Mutating a minibinder against FliS

The target is protein FliS from Planctomicrobium piriforme.

Target sequence: MIGLNLLRAKARDMHPHLAYRRSAQSAWTRIDMLLAIYNAAIESMDSGIDLLNRHDSQAYPSAQLRTSQLLLLLLDGIDPDSAEVSARIRDLCIFCFSQISTPSIENWTNAREVLATLRDGFEAIRAEGVRLEAEGVIPQLSMSASHTVLHA

Starting binder sequence: MPFSSKDLKILEIFKEYFSKIKDGDENLPPSEKKKAKELKEFFISALLSFASPEEIAEEILFS

Here is the predicted structure of the unmutated complex.
Amino acid sequence: MIGLNLLRAKARDMHPHLAYRRSAQSAWTRIDMLLAIYNAAIESMDSGIDLLNRHDSQAYPSAQLRTSQLLLLLLDGIDPDSAEVSARIRDLCIFCFSQISTPSIENWTNAREVLATLRDGFEAIRAEGVRLEAEGVIPQLSMSASHTVLHA
Amino acid sequence: MPFSSKDLKILEIFKEYFSKIKDGDENLPPSEKKKAKELKEFFISALLSFASPEEIAEEILFS
Repeated sequence: MIGLNLLRAKARDMHPHLAYRRSAQSAWTRIDMLLAIYNAAIESMDSGIDLLNRHDSQAYPSAQLRTSQLLLLLLDGIDPDSAEVSARIRDLCIFCFSQISTPSIENWTNAREVLATLRDGFEAIRAEGVRLEAEGVIPQLSMSASHTVLHA
Repeated sequence: MPFSSKDLKILEIFKEYFSKIKDGDENLPPSEKKKAKELKEFFISALLSFASPEEIAEEILFS
């Protein structure tokens, strides 16, 4: 009997990014990767704020650690040989890092507001960023030149 | 207030811009279109500066 395994194989063919994710590197656009990091950091900040509201001192350090890791990922991705815009975003990320170092709903909310504002900026140019990368005006991320997305 | 950094000033500029387009009204007057173009170039420039390795970013995002 042709059963569940055939349906799962057909579902995998209809959702190719599952096979796509088996590749060593996803073929993310620069803007999509950056937005994903901002969104993850904001989500982690929302988690930390919720934990502070509930006085969950047991879970709070994990949220602080993850938020710190995501902020450091943003900071590590900033190239200091770029324009002054990179230095300003870097300074804003350092500010966010300092705010989440205190278990204070007000400080964490300040950090969240900064990241959400930056995320909104990148979101506003998302379609243009994707288009410019597809046209070769903006170079692809470190996966450069090799797309593994074309798998049936 | 002792914390009145230029970092927060640039954040105010971003908030002002996004509040004008937040409600889906994208028909801006010409002077606002110039500001929007300058802000767009700012974020495109920042996008070009982003060089995080995809492997490390993916591991942190989905772990």

Every structure and every verdict on binding here comes from computation, not from experiment.

1. The first mutation is Phe18Arg. In the binder's first helix, Phe18 lies against the target's Thr117, Asp120 and Gly121. The mutant's predicted grip on the target neither tightens nor loosens. Arginine gives up Thr117 and Gly121 but forms a salt bridge with Asp120, which may offset the lost packing. The starting binder remains the best design so far.

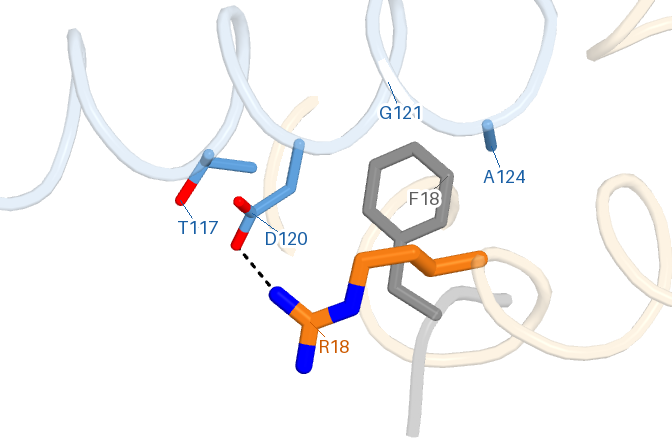
Phe18Arg beside the target's Thr117, Asp120, Gly121 and Ala124, with the old side chain gray, the new one orange and target residues blue. Dashes in these pictures mark polar contacts in a single prediction; only those that persist from model to model count as bonds in the text.

2. Consider Ala57Trp, in the binder's third helix, where alanine touches the target's Met33 and Leu73. Relative to the best design so far, predicted affinity is neither raised nor lowered. The mutant cannot be placed reliably on the target, however, so it is uncertain whether the large ring really finds room. Alanine stays.

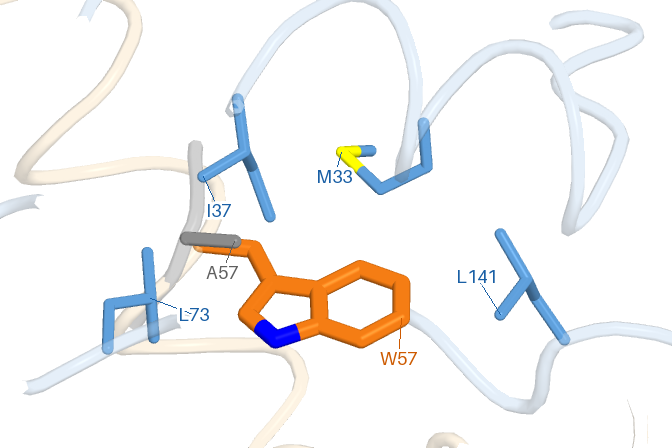
Ala57Trp with the target's Met33, Ile37, Leu73 and Leu141.

3. Phe43Ala removes a ring from the binder's second helix that rests on the target's Leu118, Gly121, Phe122 and Ile125. Computed affinity worsens, and the mutation is dropped. The model gives no dependable binding position, but a methyl group probably covers too little of this hydrophobic patch.

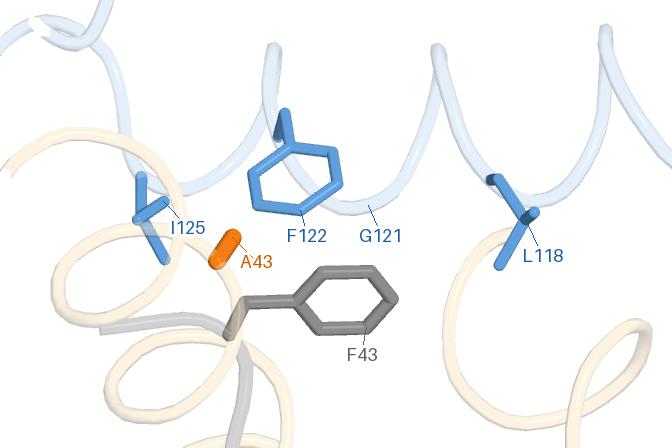
Phe43Ala, laid onto the earlier design's pose, with the target's Leu118, Gly121, Phe122 and Ile125.

4. Phe50Ile alters the loop between the binder's second and third helices. Phe50 contacts the target's Met33, Leu34, Ile37, Gly77 and Leu141, and its backbone hydrogen-bonds to Arg30. The predicted grip loosens, so phenylalanine is kept. The mutant's placement is uncertain. Isoleucine is also hydrophobic, which suggests that the ring's size and flat shape matter here.

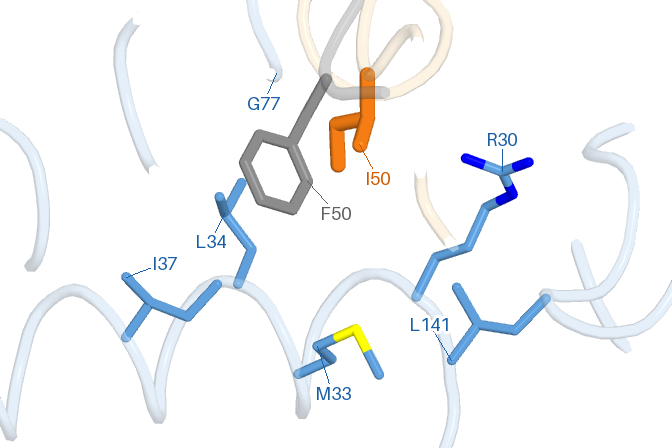
Phe50Ile with the target's Arg30, Met33, Leu34, Ile37, Gly77 and Leu141.

5. Now take Ile56Trp, at a third-helix position that only grazes the target's Leu73. Modelled affinity is about that of the best design so far. Tryptophan makes fuller contact with Leu73, yet covering more surface at this apparently peripheral site brings no clear return. The mutation is not adopted.

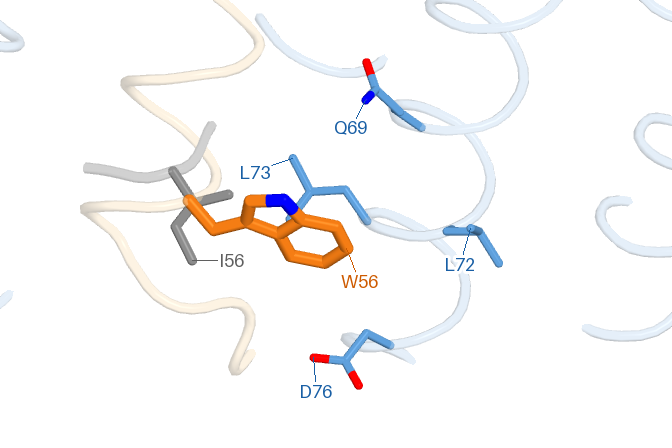
Ile56Trp with the target's Gln69, Leu72, Leu73 and Asp76.

6. Phe3Leu changes the binder's N-terminal loop, where Phe3 leans on the target's Phe95. Predicted affinity improves. Leucine keeps that contact and also reaches the target's Leu92, perhaps because a smaller, branched side chain settles more easily against both. Nearby, the binder's Asp7 gains a salt bridge with the target's Arg88, although binder Lys6 also approaches that like charge. This mutant becomes the best design so far.

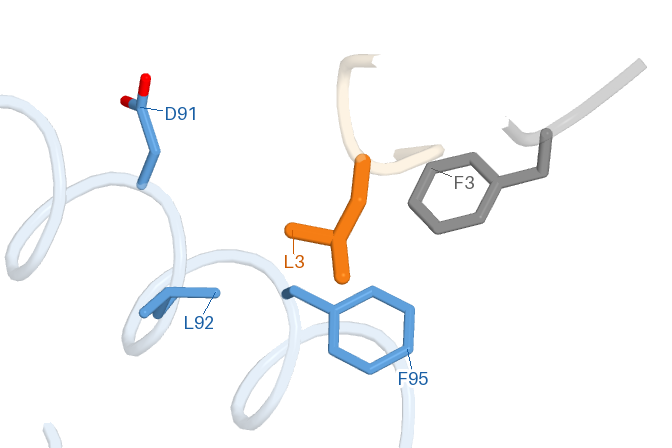
Phe3Leu, with the old binder laid onto the new pose, beside the target's Asp91, Leu92 and Phe95.

7. Ser49Leu replaces a serine at the end of the binder's second helix that hydrogen-bonds to the target's Ser82 and Ser86. The mutant's computed hold on the target weakens, and serine is retained. No trustworthy arrangement of the complex emerges. Leucine has no hydroxyl to offer these partners and may be too bulky for the space.

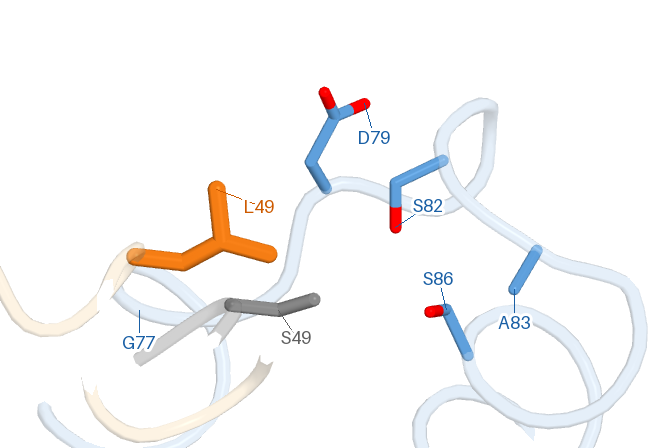
Ser49Leu with the target's Gly77, Asp79, Ser82, Ala83 and Ser86.

8. Consider Leu11Phe, in the binder's first helix, where leucine meets the target's Leu92, Val114 and Thr117. Against the best design so far, predicted affinity rises. Phenylalanine keeps these partners and adds Glu113, while the binder's Phe14 trades the target's Thr117 for Leu92. The larger ring likely fills the space between the target's helices more completely. Leu11Phe is carried forward with Phe3Leu.

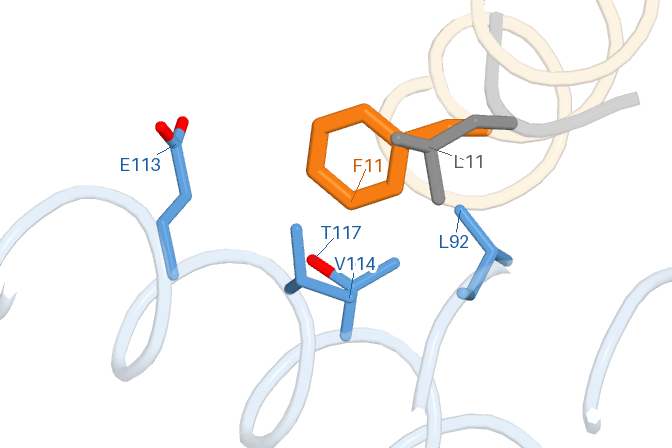
Leu11Phe with the target's Leu92, Glu113, Val114 and Thr117.

9. Ala51Pro falls in the binder's loop after Phe50, where alanine makes a backbone-to-backbone hydrogen bond with the target's Gly77. Modelled affinity worsens. The bond disappears, proline only brushes the target's Leu73 and Asp76, and the binder's third helix loses contacts with the target's Met33 and Trp28. Proline lacks an amide hydrogen and restricts the backbone, either of which could unsettle the loop. The mutation is discarded.

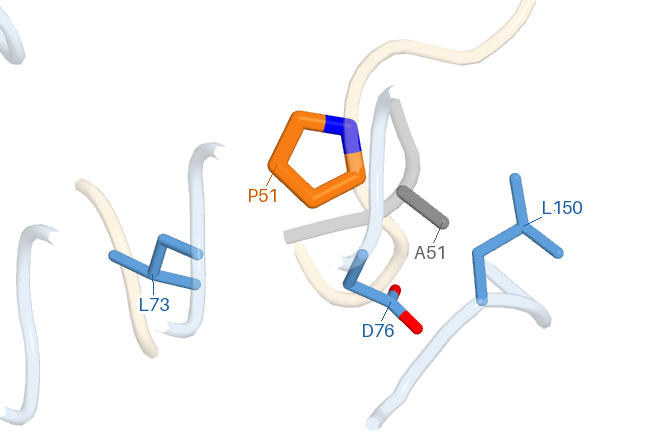
Ala51Pro, with the old binder laid onto the new pose, beside the target's Leu73, Asp76 and Leu150.

10. Phe42Glu puts a charged side chain in the binder's second helix, in place of a ring that touches the target's Val85. The predicted grip tightens greatly. Glutamate still touches Val85 and makes no salt bridge with the target, so its own contacts do not explain the gain. The binder's Phe14 and Phe43 now reach Val85, and its Lys22 pairs with the target's Asp120. Removing the ring may let these neighbours seat better. With Phe42Glu added, this is the best design so far.

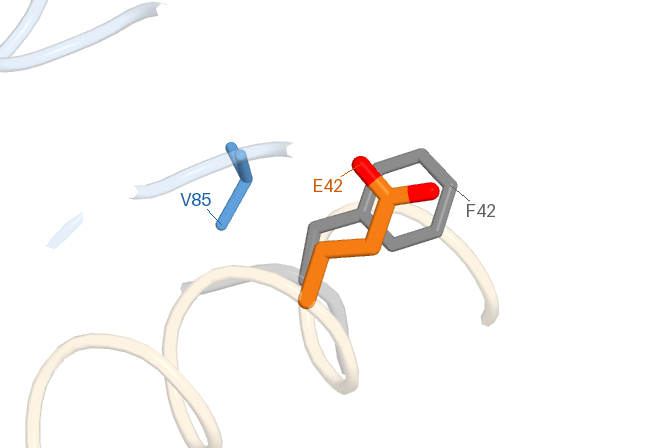
Phe42Glu with the target's Val85.

11. Next comes Asp7Ser. In the binder's first helix, Asp7 forms a salt bridge with the target's Arg88 but also sits near the like-charged Asp91. Computed affinity is neither raised nor lowered. Serine makes only glancing contact with the target's Asp91 and Leu92, so losing an attraction may be balanced by losing a repulsion. The bridge from binder Lys22 to target Asp120 also goes, suggesting that it is dispensable. Asp7 stays.

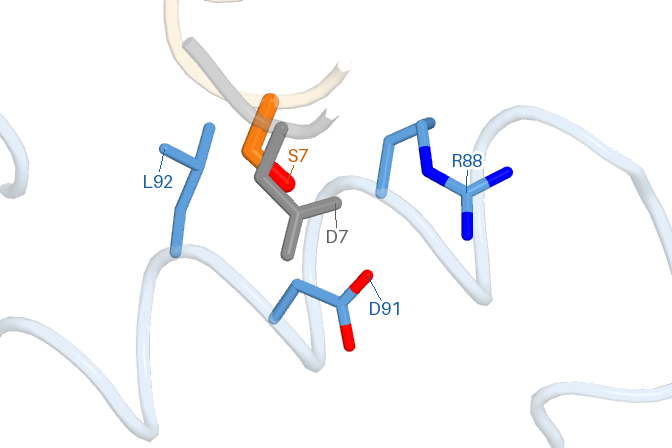
Asp7Ser with the target's Arg88, Asp91 and Leu92.

12. Ser49Leu is tried again in the current design, where the binder's serine hydrogen-bonds to the target's Ser82. Predicted affinity worsens sharply. Leucine loses the bond and scarcely reaches the target's Gly77, while the binder's neighbouring Phe50 parts from the target's Leu74. A large nonpolar group seems both to forfeit a polar contact and to disturb the adjoining loop. Serine is kept.

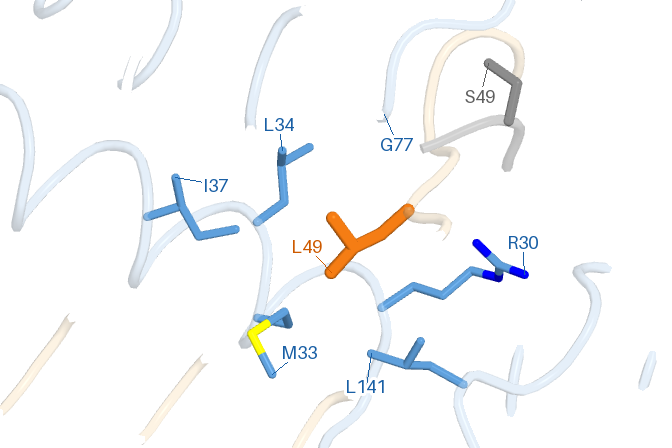
Ser49Leu, with the old binder laid onto the new pose, beside the target's Arg30, Met33, Leu34, Ile37, Gly77 and Leu141.

13. Phe43Leu returns to the binder's second helix, where Phe43 now spans the target's Val85, Ile89, Gly121, Phe122 and Ile125. The modelled grip loosens greatly, and the mutation is rejected. Leucine retains only Gly121 and Phe122. Taken with the alanine mutant, this suggests that hydrophobicity alone is insufficient and that the site needs the reach of the ring.

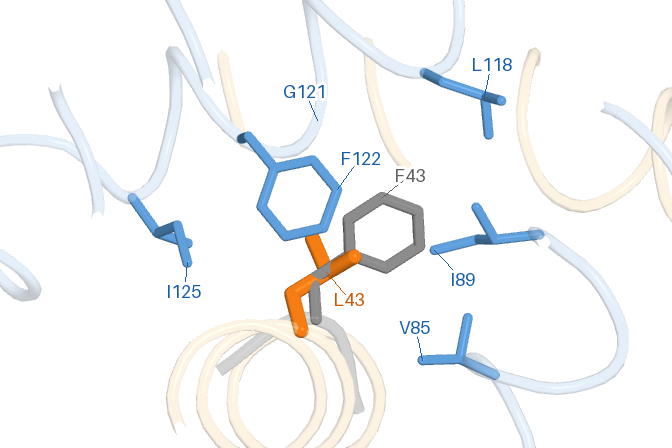
Phe43Leu with the target's Val85, Ile89, Leu118, Gly121, Phe122 and Ile125.

14. Consider Ala51Pro in the current design, whose Ala51 still shares a backbone hydrogen bond with the target's Gly77. Relative to the best design so far, predicted affinity is much lower. Proline rests against Gly77 without bonding to it, and the binder's Phe50 loses the target's Leu74. Touching Gly77 appears to be no substitute for pairing with its backbone, so alanine remains.

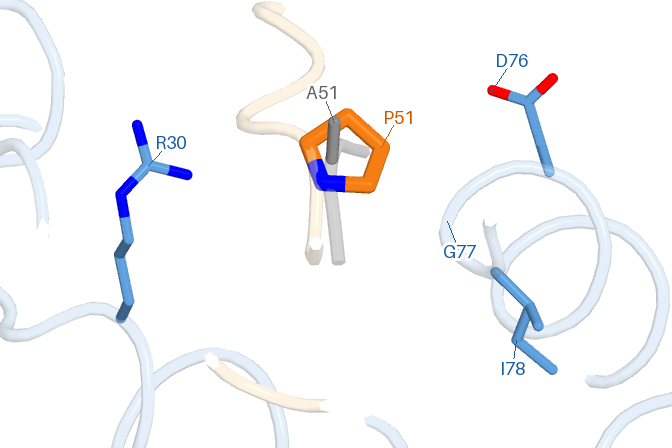
Ala51Pro with the target's Arg30, Asp76, Gly77 and Ile78.

15. Phe50Gln makes a binder loop residue polar. At this stage Phe50 sits against the target's Leu34, Leu74 and Gly77, with its backbone bonded to Arg30. Computed affinity worsens. Glutamine preserves most of these contacts and adds a hydrogen bond to the backbone of Gly77, but loses Leu74. The new bond probably cannot repay the loss of a ring that isoleucine also failed to replace. Phe50 is retained.

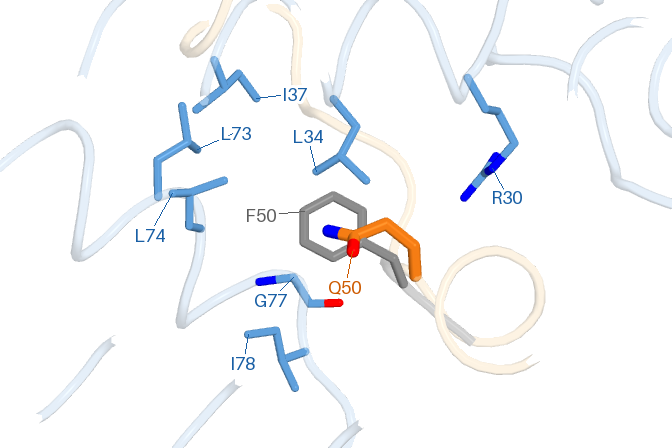
Phe50Gln with the target's Arg30, Leu34, Ile37, Leu73, Leu74, Gly77 and Ile78.

16. Ile10Phe enlarges a residue in the binder's first helix that lies along the target's Arg88. The predicted grip becomes far looser, and isoleucine stays. The ring touches the target's Val85 and Leu92 as well as Arg88, so a simple loss of contact does not explain the result. It may crowd a surface that the binder's Phe14 already occupies.

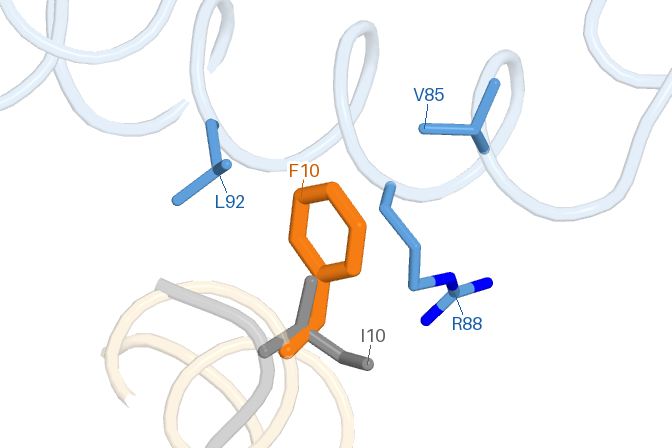
Ile10Phe with the target's Val85, Arg88 and Leu92.

17. Take Ser49Thr, which adds a methyl group to the binder residue that hydrogen-bonds to the target's Ser82. Modelled affinity neither rises nor falls. Threonine keeps the bond and also nestles against Ser82. The contrast with leucine suggests that a small side chain bearing a hydroxyl is what suits this site. With no clear gain, the best design so far is unchanged.

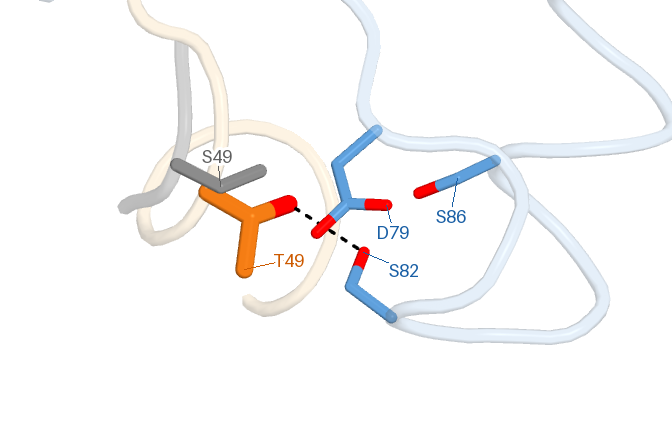
Ser49Thr with the target's Asp79, Ser82 and Ser86.

18. Leu47His changes the binder's second helix where leucine contacts the target's Arg30, Ile31, Ile125 and Ile138. Predicted affinity worsens greatly. The binder shifts on the target, and histidine instead meets the target's Leu34, Ile78 and Phe122 and hydrogen-bonds to Tyr38. Contacts along the binder's first helix rearrange too. A polar ring likely fits poorly among the isoleucines that surround the leucine, and the mutation is dropped.

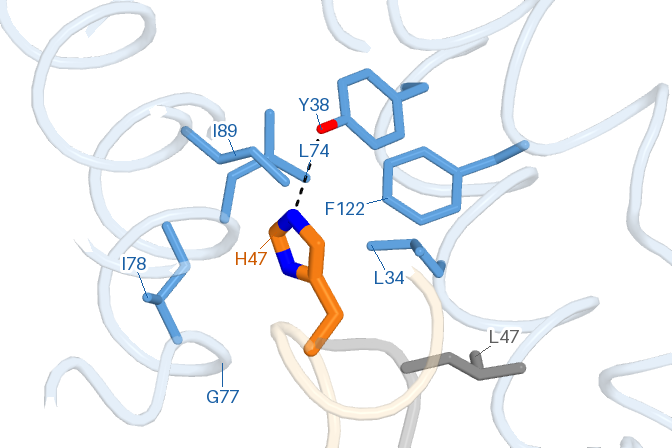
Leu47His with the target's Leu34, Tyr38, Leu74, Gly77, Ile78, Ile89 and Phe122.

19. Phe14Asn replaces a ring in the binder's first helix that lies among the target's Val85, Leu92 and Leu118. The computed grip loosens greatly. Asparagine makes no lasting contact with the target, and the binder's Lys6 loses its salt bridge with the target's Glu84. A short polar side chain probably leaves this hydrophobic patch unfilled. Phenylalanine is kept.

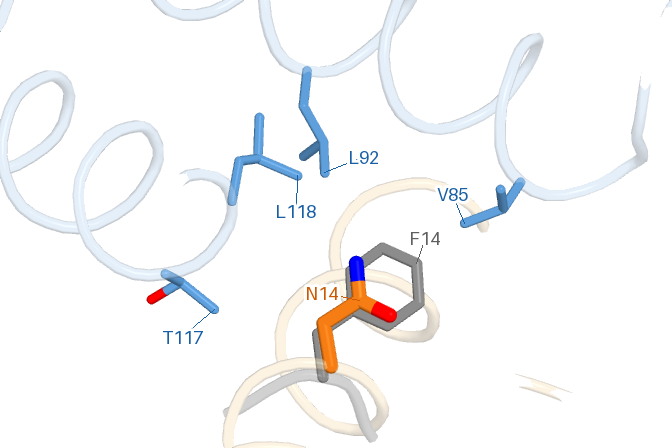
Phe14Asn with the target's Val85, Leu92, Thr117 and Leu118.

The best design overall is mutant 10, which carries Phe3Leu, Leu11Phe and Phe42Glu. It is predicted to bind far better than the starting binder, and its interface is modelled with confidence.

Final binder sequence: MPLSSKDLKIFEIFKEYFSKIKDGDENLPPSEKKKAKELKEEFISALLSFASPEEIAEEILFS

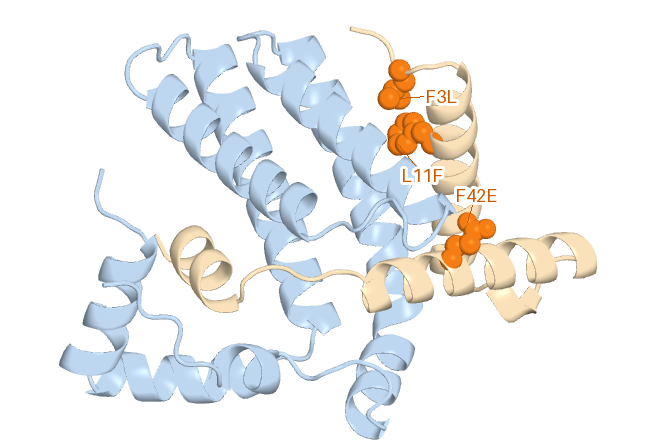
The whole final complex, with the target pale blue, the binder pale orange and the side chains that differ from the start shown as orange spheres.

The predictions favor a binder that covers the hydrophobic faces of the FliS helices with side chains of well-matched shape. Binder Phe14 and Phe43 cover the target surface formed by Val85, Ile89, Leu92, Leu118, Phe122 and Ile125. Binder Leu47 sits among the target's Ile31, Ile125 and Ile138, and binder Phe50 against the target's Leu34 and Leu74. Every smaller or more polar replacement tried at these binder positions lowers predicted affinity, even when it adds a hydrogen bond.

Around this core, the preferred size depends on the site. The predictions favor phenylalanine at binder position 11, facing the target's Val114 and Thr117, but leucine over phenylalanine at position 3 and isoleucine over phenylalanine at position 10. At position 42 they strongly favor glutamate over phenylalanine, possibly through an effect on its neighbours.

Near the binder's loop, they favor serine or threonine at position 49, bonded to the target's Ser82, and a backbone at position 51 that can pair with the target's Gly77. Leucine at 49 and proline at 51 are best avoided. Binder positions 7, 18 and 56 tolerate the changes tried, as may 57, though less certainly. On this target, an extra contact or salt bridge is no guarantee of higher predicted affinity.